# Fitting a Minibinder to a Basic Face of SsrA-Binding Protein

A lone phenylalanine stood among lysines, arginines and a few leucines at the chosen site on SsrA-binding protein from Campylobacter jejuni subsp. doylei. A helical minibinder of 74 residues lay across this surface, mainly through its first, third and fourth helices.

Target sequence: MKIIARNKKALFDYSIIERFEAGIVLKGSEVVALRAGRANLKDSFVRIIKSEIFLLNSHISLLHTTHSFYKHEERGARKLLMHRKQIDKLLGKVSIEGYTIVALDLYFNTKNKVKATLALAKGKNLHDKRETLKKKQADLEARAAMKNYK

Starting binder: DEDEEFDELILEFFREMVEENGEKFDPDLVKQVLESIDDGDVASAYMIMKVILKENGKTVDDMIDMMQEFLESL

Backbone model:
């Protein structure tokens, strides 16, 4: 398993309820770009549209070697592949106030196929976000103390 | 891990603070924190930033407030 891109801010913005693996429908030029690590999940989001599930606004770069005939849309919508029962479960859950679906990462699985980790997530309020930062600050204090041999 | 992803965001915050306010800070501490940031050493960068902020009358709680504002703006 090899990570291609991570949505770093998502763990600050959301409490993660449940994780799901999804396949992703990609053009050849997108696969080549992903093998070069040329993806960014910042500001991406997931929507269920007419009972299908899509990754929207993710960025997959056009490489300088990509010929115009094979170009993809860098921020184009990308269909995700997962079992119908899982899509139906997610659709039911996102009707609940404050719940959404986010993409946490893209990776190559052990069969060299591109997968996405999706999460059912709930937005954090300001207090929850501050508590997240306090915990991180305490972690940094502890890690720094382990370096101090004076 | 999840901590490594968050570490990168925190390093971005530290760099922005130094870039926006570095003229007010001790030049030796600025050099040291930038070296730690460039090395990806978030624990060392944090401790140096804590010293910088204390010398400028700021608390750890002030740093958390500023960090929260930065992350909200992304």
């Amino acid at each position: 398993m090899k990570i291609i891109a991570r949505n770093k801010k998502a763990l600050f913005d959301y409490s993660i309820i449940e994780r799901f693996e999804a396949g992703i429908v990609l053009k050849g030029s997108e696969v080549v770009a992903l093998r070069a690590g040329r993806a960014n999940l910042k500001d991406s989001f997931v929507r269920i549209i007419k009972s299908e599930i899509f990754l929207l606004n993710s960025h997959i770069s056009l490489l300088h070697t990509t010929h115009s005939f094979y170009k993809h849309e860098e921020r184009g919508a990308r269909k995700l592949l997962m079992h119908r029962k899982q899509i139906d479960k997610l659709l039911g859950k996102v009707s609940i106030e404050g719940y959404t679906i986010v993409a946490l990462d893209l990776y190559f699985n052990t069969k060299n196929k591109v997968k996405a980790t999706l999460a059912l997530a709930k937005g954090k309020n300001l207090h929850d976000k501050r508590e997240t930062l306090k915990k991180k600050q305490a972690d940094l204090e502890a890690r720094a103390a382990m370096k101090n041999y004076k | 891990d999840e901590d490594e992803e968050f570490d990168e965001l925190i390093l971005e915050f530290f760099r922005e603070m130094v870039e926006e306010n570095g003229e007010k800070f001790d030049p030796d501490l600025v050099k040291q924190v930038l070296e730690s940031i460039d090395d990806g050493d978030v624990a060392s960068a944090y401790m140096i930033m804590k010293v910088i902020l204390k010398e400028n009358g700021k608390t750890v709680d002030d740093m958390i407030d500023m960090m929260q504002e930065f992350l909200e703006s992304l």

Each candidate was made by mutating the incumbent, the best binder up to that point, and was then compared with it. All structures and outcomes came from computational prediction, and none was measured.

## 1. Asp7 to Glu and Ala43 to Val

Changing Asp7 to Glu and Ala43 to Val left the ranking about the same, so the starting binder remained the incumbent. In helix 1, Glu7 kept the salt bridges to the target's Lys136 and Arg143, although it also approached the negatively charged Asp139. In helix 3, Val43 rested against the target's Arg143 and Ala144, as alanine had. The larger side chains largely repeated existing interactions.

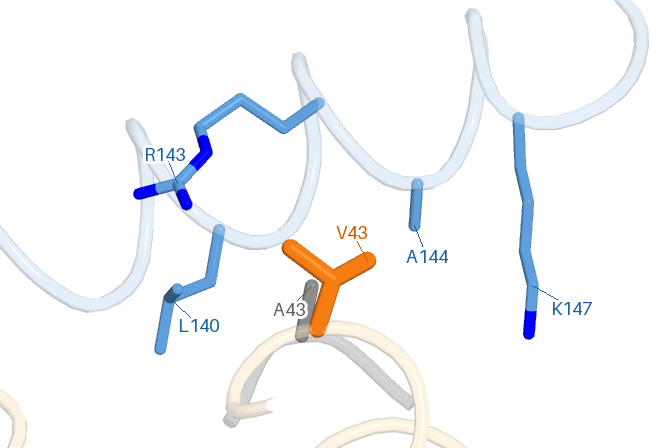
Ala43 to Val is shown with target Leu140, Arg143, Ala144 and Lys147, with the old side chain in gray, the new one in orange and target residues in blue. In every panel, a dashed line is a polar contact in that particular model; the description keeps to bonds found in a majority of the models.

## 2. Asp41 to Glu

Asp41 to Glu made no appreciable difference and was not kept. From the loop before helix 3, either acid formed a salt bridge with the target's Lys147. A flexible lysine can plausibly meet a carboxylate at either length.

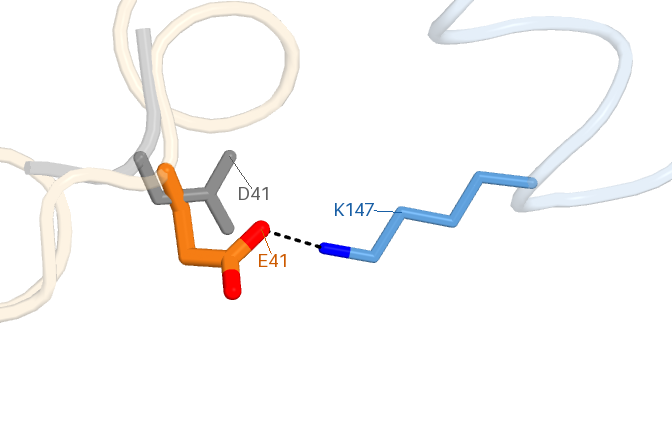
Asp41 to Glu is shown beside target Lys147.

## 3. Glu5 to Ala

With Glu5 changed to Ala, the candidate ranked higher and became the incumbent. The glutamate in helix 1 had lain against the target's Arg6 and Lys8, forming a salt bridge with Arg6. Alanine retained only the Lys8 contact, so the contacts did not explain the gain. Its strong preference for helices may have outweighed an exposed ion pair.

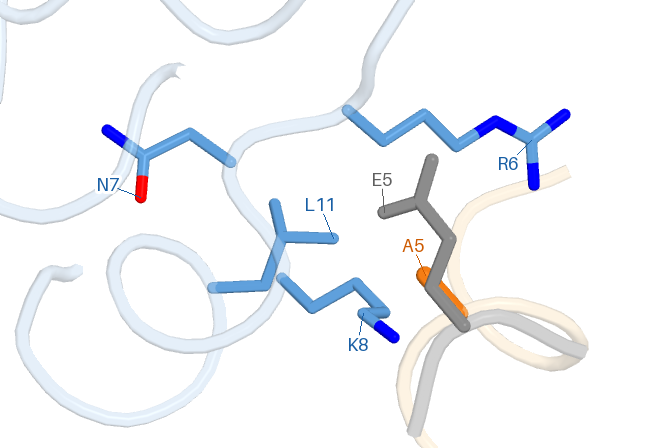
Glu5 to Ala is shown with target Arg6, Asn7, Lys8 and Leu11.

## 4. Phe6 to Gln and Ala43 to Pro

The pairing of Phe6 to Gln with Ala43 to Pro ranked about level with the incumbent and was set aside. Phe6, in helix 1, had touched the target's Phe12, Thr132, Leu133 and Lys136, whereas glutamine reached only Lys136. Pro43 preserved alanine's contacts, and the backbone of binder Leu71 gained a hydrogen bond to target Lys9. It was unclear why losing so much aromatic packing carried no evident net cost.

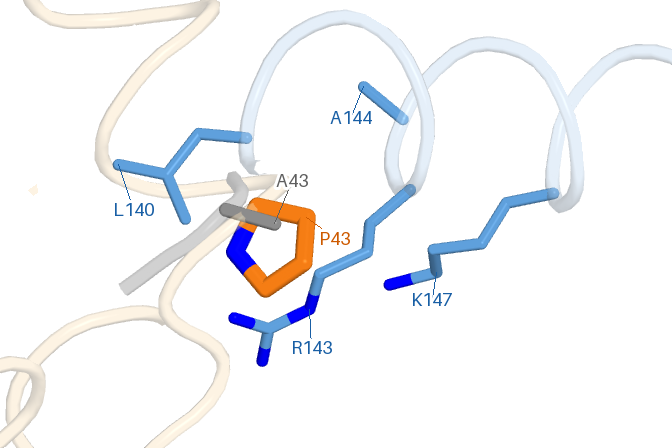
Ala43 to Pro is shown near target Leu140, Arg143, Ala144 and Lys147.

## 5. Glu4 to Trp and Val51 to Arg

Glu4 to Trp together with Val51 to Arg was expected to help, and both mutations were carried forward. Glu4 had only grazed the target's Arg6, but tryptophan spread across Arg6, Lys8 and Leu11. An indole ring suits such a patch because it can cover both leucine and the hydrocarbon stems of basic residues. The binder's Ala5 and Phe6 also gained contact with Leu11, while its Glu2 lost a salt bridge to target Arg19.

Position 51, in helix 3, made no lasting contact with the target as either residue. Tryptophan was thus the likelier contributor, although it was not tested alone.

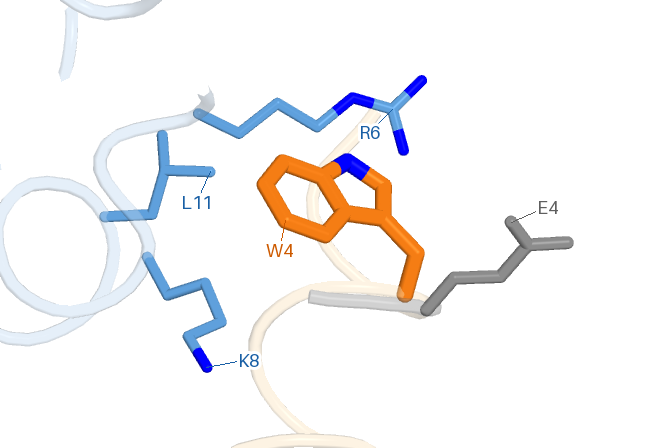
Glu4 to Trp is shown against target Arg6, Lys8 and Leu11.

## 6. Asp3 to Pro and Asp65 to Trp

A candidate carrying Asp3 to Pro and Asp65 to Trp ranked far lower and was discarded. Asp3 had only brushed the target's Lys136, and Pro3 made a backbone hydrogen bond to it. In helix 4, Trp65 gave up aspartate's salt bridge to target Arg130 and scarcely met that residue. The binder's Ile64 also lost Arg130, and its Trp4 lost Lys8 and Leu11. Both helices appeared disturbed, so neither mutation could take all the blame.

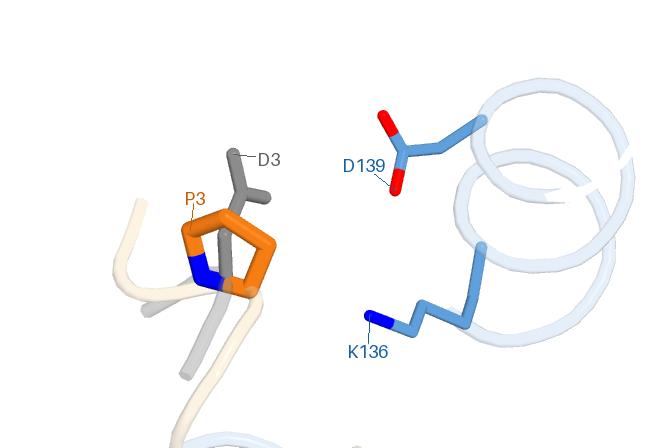
Asp3 to Pro is shown with target Lys136 and Asp139.

## 7. Asp65 to Glu

On its own, Asp65 to Glu was expected to hurt, and aspartate stayed. Glutamate had the same charge but failed to keep the salt bridge to target Arg130 or find another stable partner. Farther away, the binder's Trp4 and Ala5 lost target Leu11. Unlike position 41, this position seemed to depend on the exact reach of the acid.

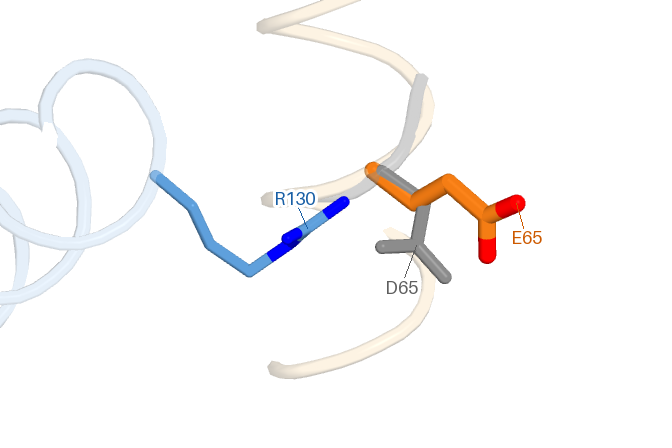
Asp65 to Glu is shown beside target Arg130.

## 8. Trp4 to Tyr and Ile64 to Asp

Mutating Trp4 to Tyr and Ile64 to Asp gave a candidate expected to be a much weaker binder, which was dropped. Tyrosine held none of tryptophan's contacts, and the binder's Ala5 and Phe6 lost target Leu11. In helix 4, Ile64 had nestled against the target's Arg130, Lys134 and Gln137. Aspartate still touched Arg130 and formed a salt bridge with Lys134, but lost Gln137. The new charge pairing apparently could not offset the nonpolar contact lost across the two positions.

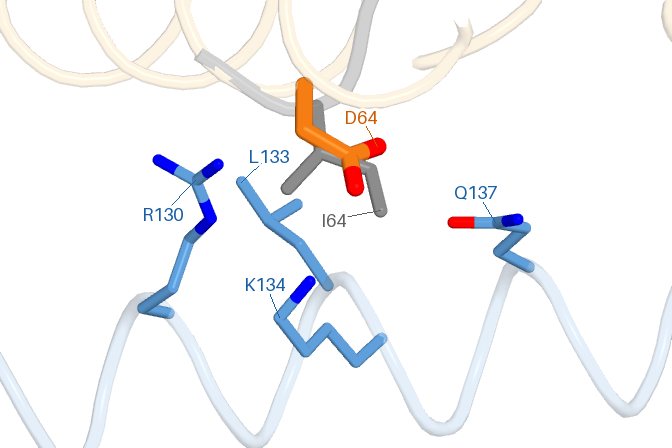
Ile64 to Asp is shown among target Arg130, Leu133, Lys134 and Gln137.

## 9. Tyr46 to Ile and Asp61 to Glu

Tyr46 to Ile, combined with Asp61 to Glu, ranked worse, leaving the incumbent in place. From helix 3, tyrosine had covered the target's Gln137, Leu140 and Glu141 and hydrogen bonded to Gln137 and Glu141. Isoleucine lost those bonds and no longer reached Glu141. In helix 4, Glu61 turned a marginal contact with target Arg130 into a salt bridge. Losing the ring was a plausible cause of the decline, though the mutations were not separated.

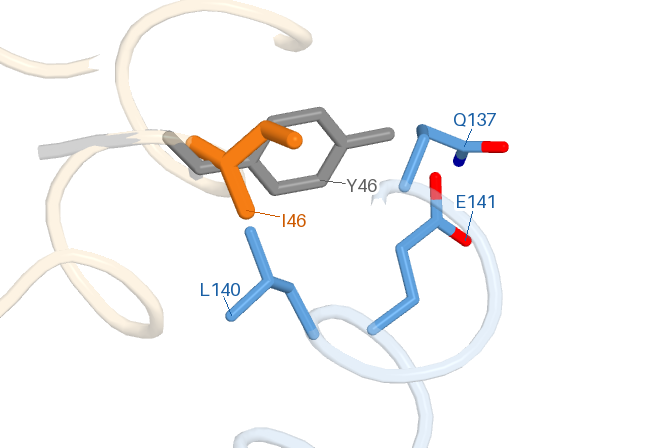
Tyr46 to Ile is shown with target Gln137, Leu140 and Glu141.

## 10. Leu71 to Ile and Glu72 to Asn

Leu71 to Ile and Glu72 to Asn together ranked better and produced a new incumbent. Near the end of helix 4, Ile71 kept leucine's contact with target Phe12 but lost Leu133. Glu72 had formed a salt bridge with target Lys129 while sitting close to the target's acidic Asp13. Neutral asparagine hydrogen bonded to Lys129 instead. Relief of repulsion may have contributed, but the effect belonged to the pair.

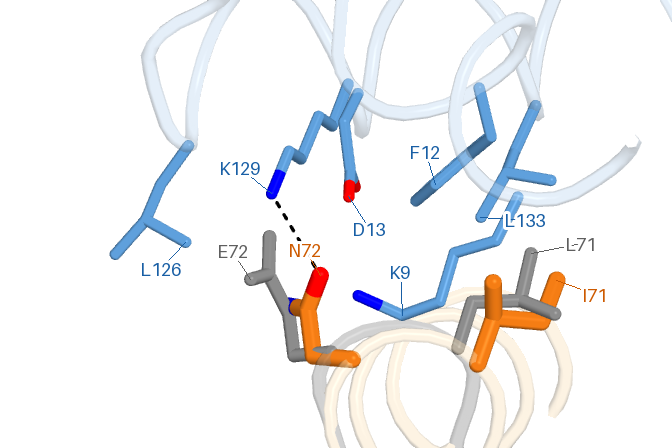
Leu71 to Ile and Glu72 to Asn are shown with nearby target residues, including Phe12, Asp13, Lys129 and Leu133.

## 11. Gln68 to Ile

The single mutation Gln68 to Ile was expected to give a stronger binder, and it was adopted. This helix 4 glutamine had touched the target's Arg130 and Leu133 and hydrogen bonded to the backbone of Leu126. Isoleucine gave up that bond but fitted against Leu126, Lys129, Arg130 and Leu133. The leucines and basic side-chain stems probably formed a pocket better suited to hydrocarbon than to an amide. The gain came even though binder Asp61 lost a salt bridge to Arg130.

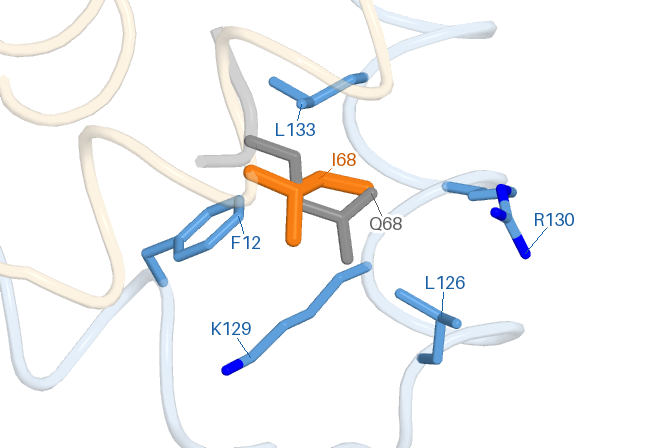
Gln68 to Ile is shown among target Phe12, Leu126, Lys129, Arg130 and Leu133.

## 12. Lys50 to Tyr

Replacing Lys50 with Tyr neither raised nor lowered the ranking noticeably, and lysine was retained. The helix 3 salt bridge to target Glu141 disappeared, and tyrosine found no consistent partner. That ion pair evidently added little, perhaps because water competed for both charges.

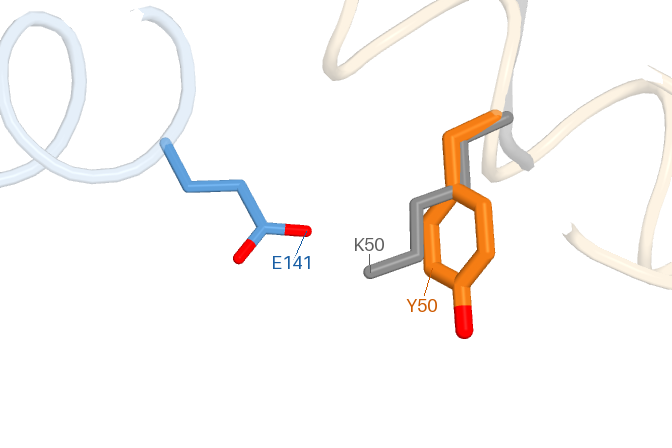
Lys50 to Tyr is shown beside target Glu141.

## 13. Glu2 to Asp and Trp4 to Glu

The combination of Glu2 to Asp and Trp4 to Glu ranked lower and was not taken forward. Asp2 exchanged contact with target Leu11 for a salt bridge to Arg19. Glu4 paired with target Arg6 but lost the tryptophan's coverage of Lys8 and Leu11, and binder Ala5 lost Leu11 too. The result suggested that covering this patch mattered more than pairing the surrounding charges.

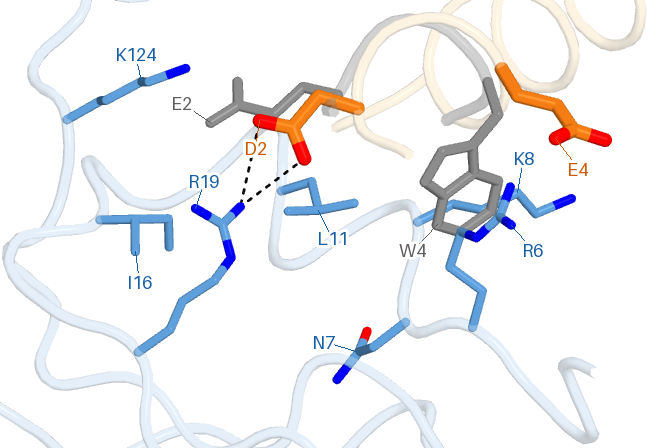
Glu2 to Asp and Trp4 to Glu are shown with surrounding target residues, including Arg6, Lys8, Leu11 and Arg19.

## 14. Tyr46 to Phe

Tyr46 to Phe was expected to be roughly neutral, so the incumbent stood. Phenylalanine still covered the target's Gln137, Leu140 and Glu141 without the hydrogen bond to Glu141, and binder Asp61 gained a salt bridge to target Lys134. Read alongside the isoleucine candidate, this suggested that the ring mattered more than its hydroxyl.

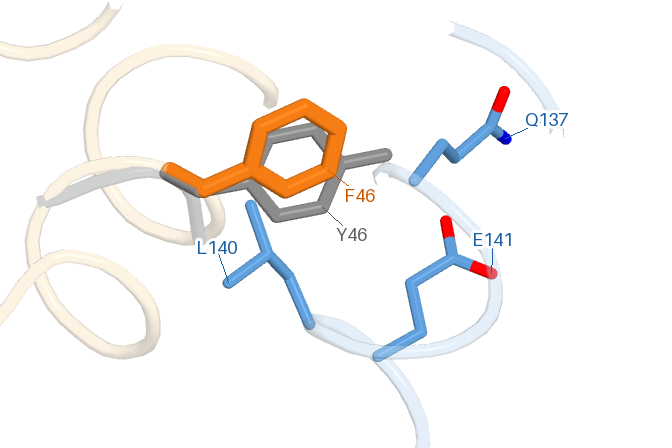
Tyr46 to Phe is shown against target Gln137, Leu140 and Glu141.

## 15. Ser44 to Pro

After Ser44 was changed to Pro, the ranking was essentially unchanged, and the mutation was left out. Serine, early in helix 3, had hydrogen bonded to target Lys147, which proline hardly reached. Binder Asp41 also lost its salt bridge to Lys147, and Ala43 lost target Ala144. This edge of the interface seemed to contribute little.

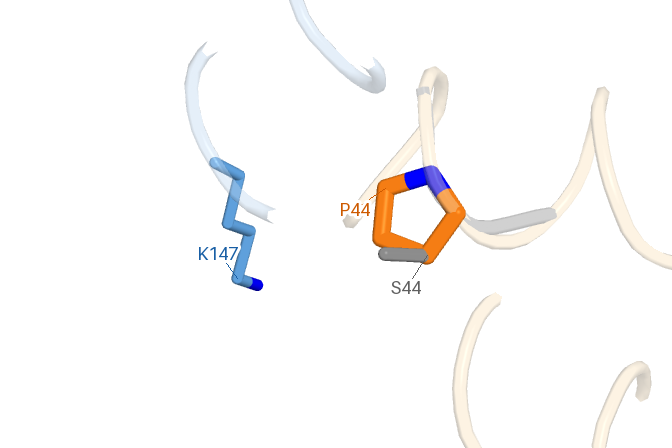
Ser44 to Pro is shown near target Lys147.

## 16. Ser44 to Gln

Ser44 to Gln ranked on a par with the incumbent and did not replace it. Although glutamine can form hydrogen bonds, it made only a glancing contact with target Lys147. As with proline, the serine's bond appeared dispensable.

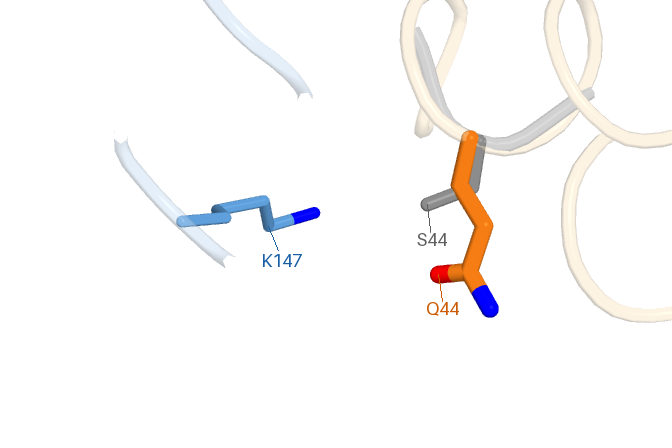
Ser44 to Gln is shown near target Lys147.

## 17. Asp7 to Ser and Leu9 to Phe

Asp7 to Ser with Leu9 to Phe was expected to hurt, and neither was kept. Serine lost the salt bridges to the target's Lys136 and Arg143, while Phe9 simply touched target Lys8 as leucine had. The binder's Ala5 and Phe6 lost target Leu11, though Phe6 gained Leu133 and Leu140. Removing the acid was a likely cause, since the earlier Glu7 candidate had kept both bridges and its rank, but the phenylalanine could also have contributed.

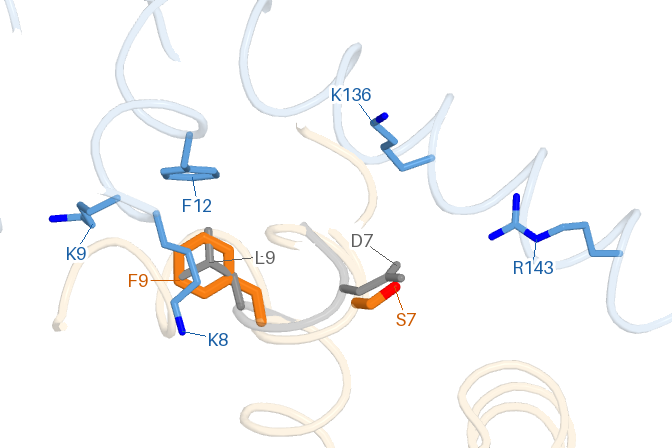
Asp7 to Ser and Leu9 to Phe are shown with target Lys8, Lys9, Phe12, Lys136 and Arg143.

## The resulting binder

The best design was candidate 11, which ranked far higher than the starting binder and had a confidently predicted interface. It carried Glu4 to Trp, Glu5 to Ala, Val51 to Arg, Gln68 to Ile, Leu71 to Ile and Glu72 to Asn.

Final binder: DEDWAFDELILEFFREMVEENGEKFDPDLVKQVLESIDDGDVASAYMIMKRILKENGKTVDDMIDMMIEFINSL

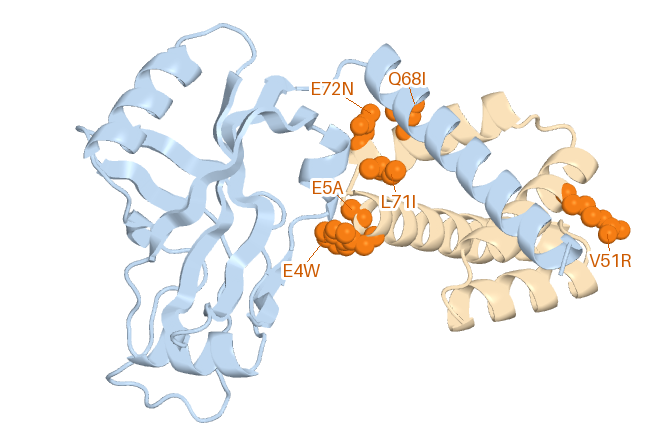
The final complex is shown with the target in pale blue, the binder in pale orange and the side chains that differ from the start as orange spheres.

## What the target wanted

Despite the target's positive charge, the predictions favored nonpolar coverage of its leucines and its lysine and arginine stems. The clearest case was binder Ile68, beside target Leu126 and Leu133. Paired mutations also supported Trp4 over target Leu11, Ile64 against Arg130 and Lys134, and Ile71 on Phe12. Binder position 46 appeared to need an aromatic ring over target Leu140, while position 5 did better with alanine than with glutamate.

Acids were favored at particular places: aspartate at binder position 65 for target Arg130, and probably either acid at position 7 for Lys136 and Arg143. Near target Asp13, neutral Asn72 was part of a favored pair. Binder positions 41, 43, 44 and 50 tolerated the changes tried.

The predictions argued against lengthening Asp65, removing the acid at position 7, or trading the packing of Trp4 and Ile64 for additional salt bridges.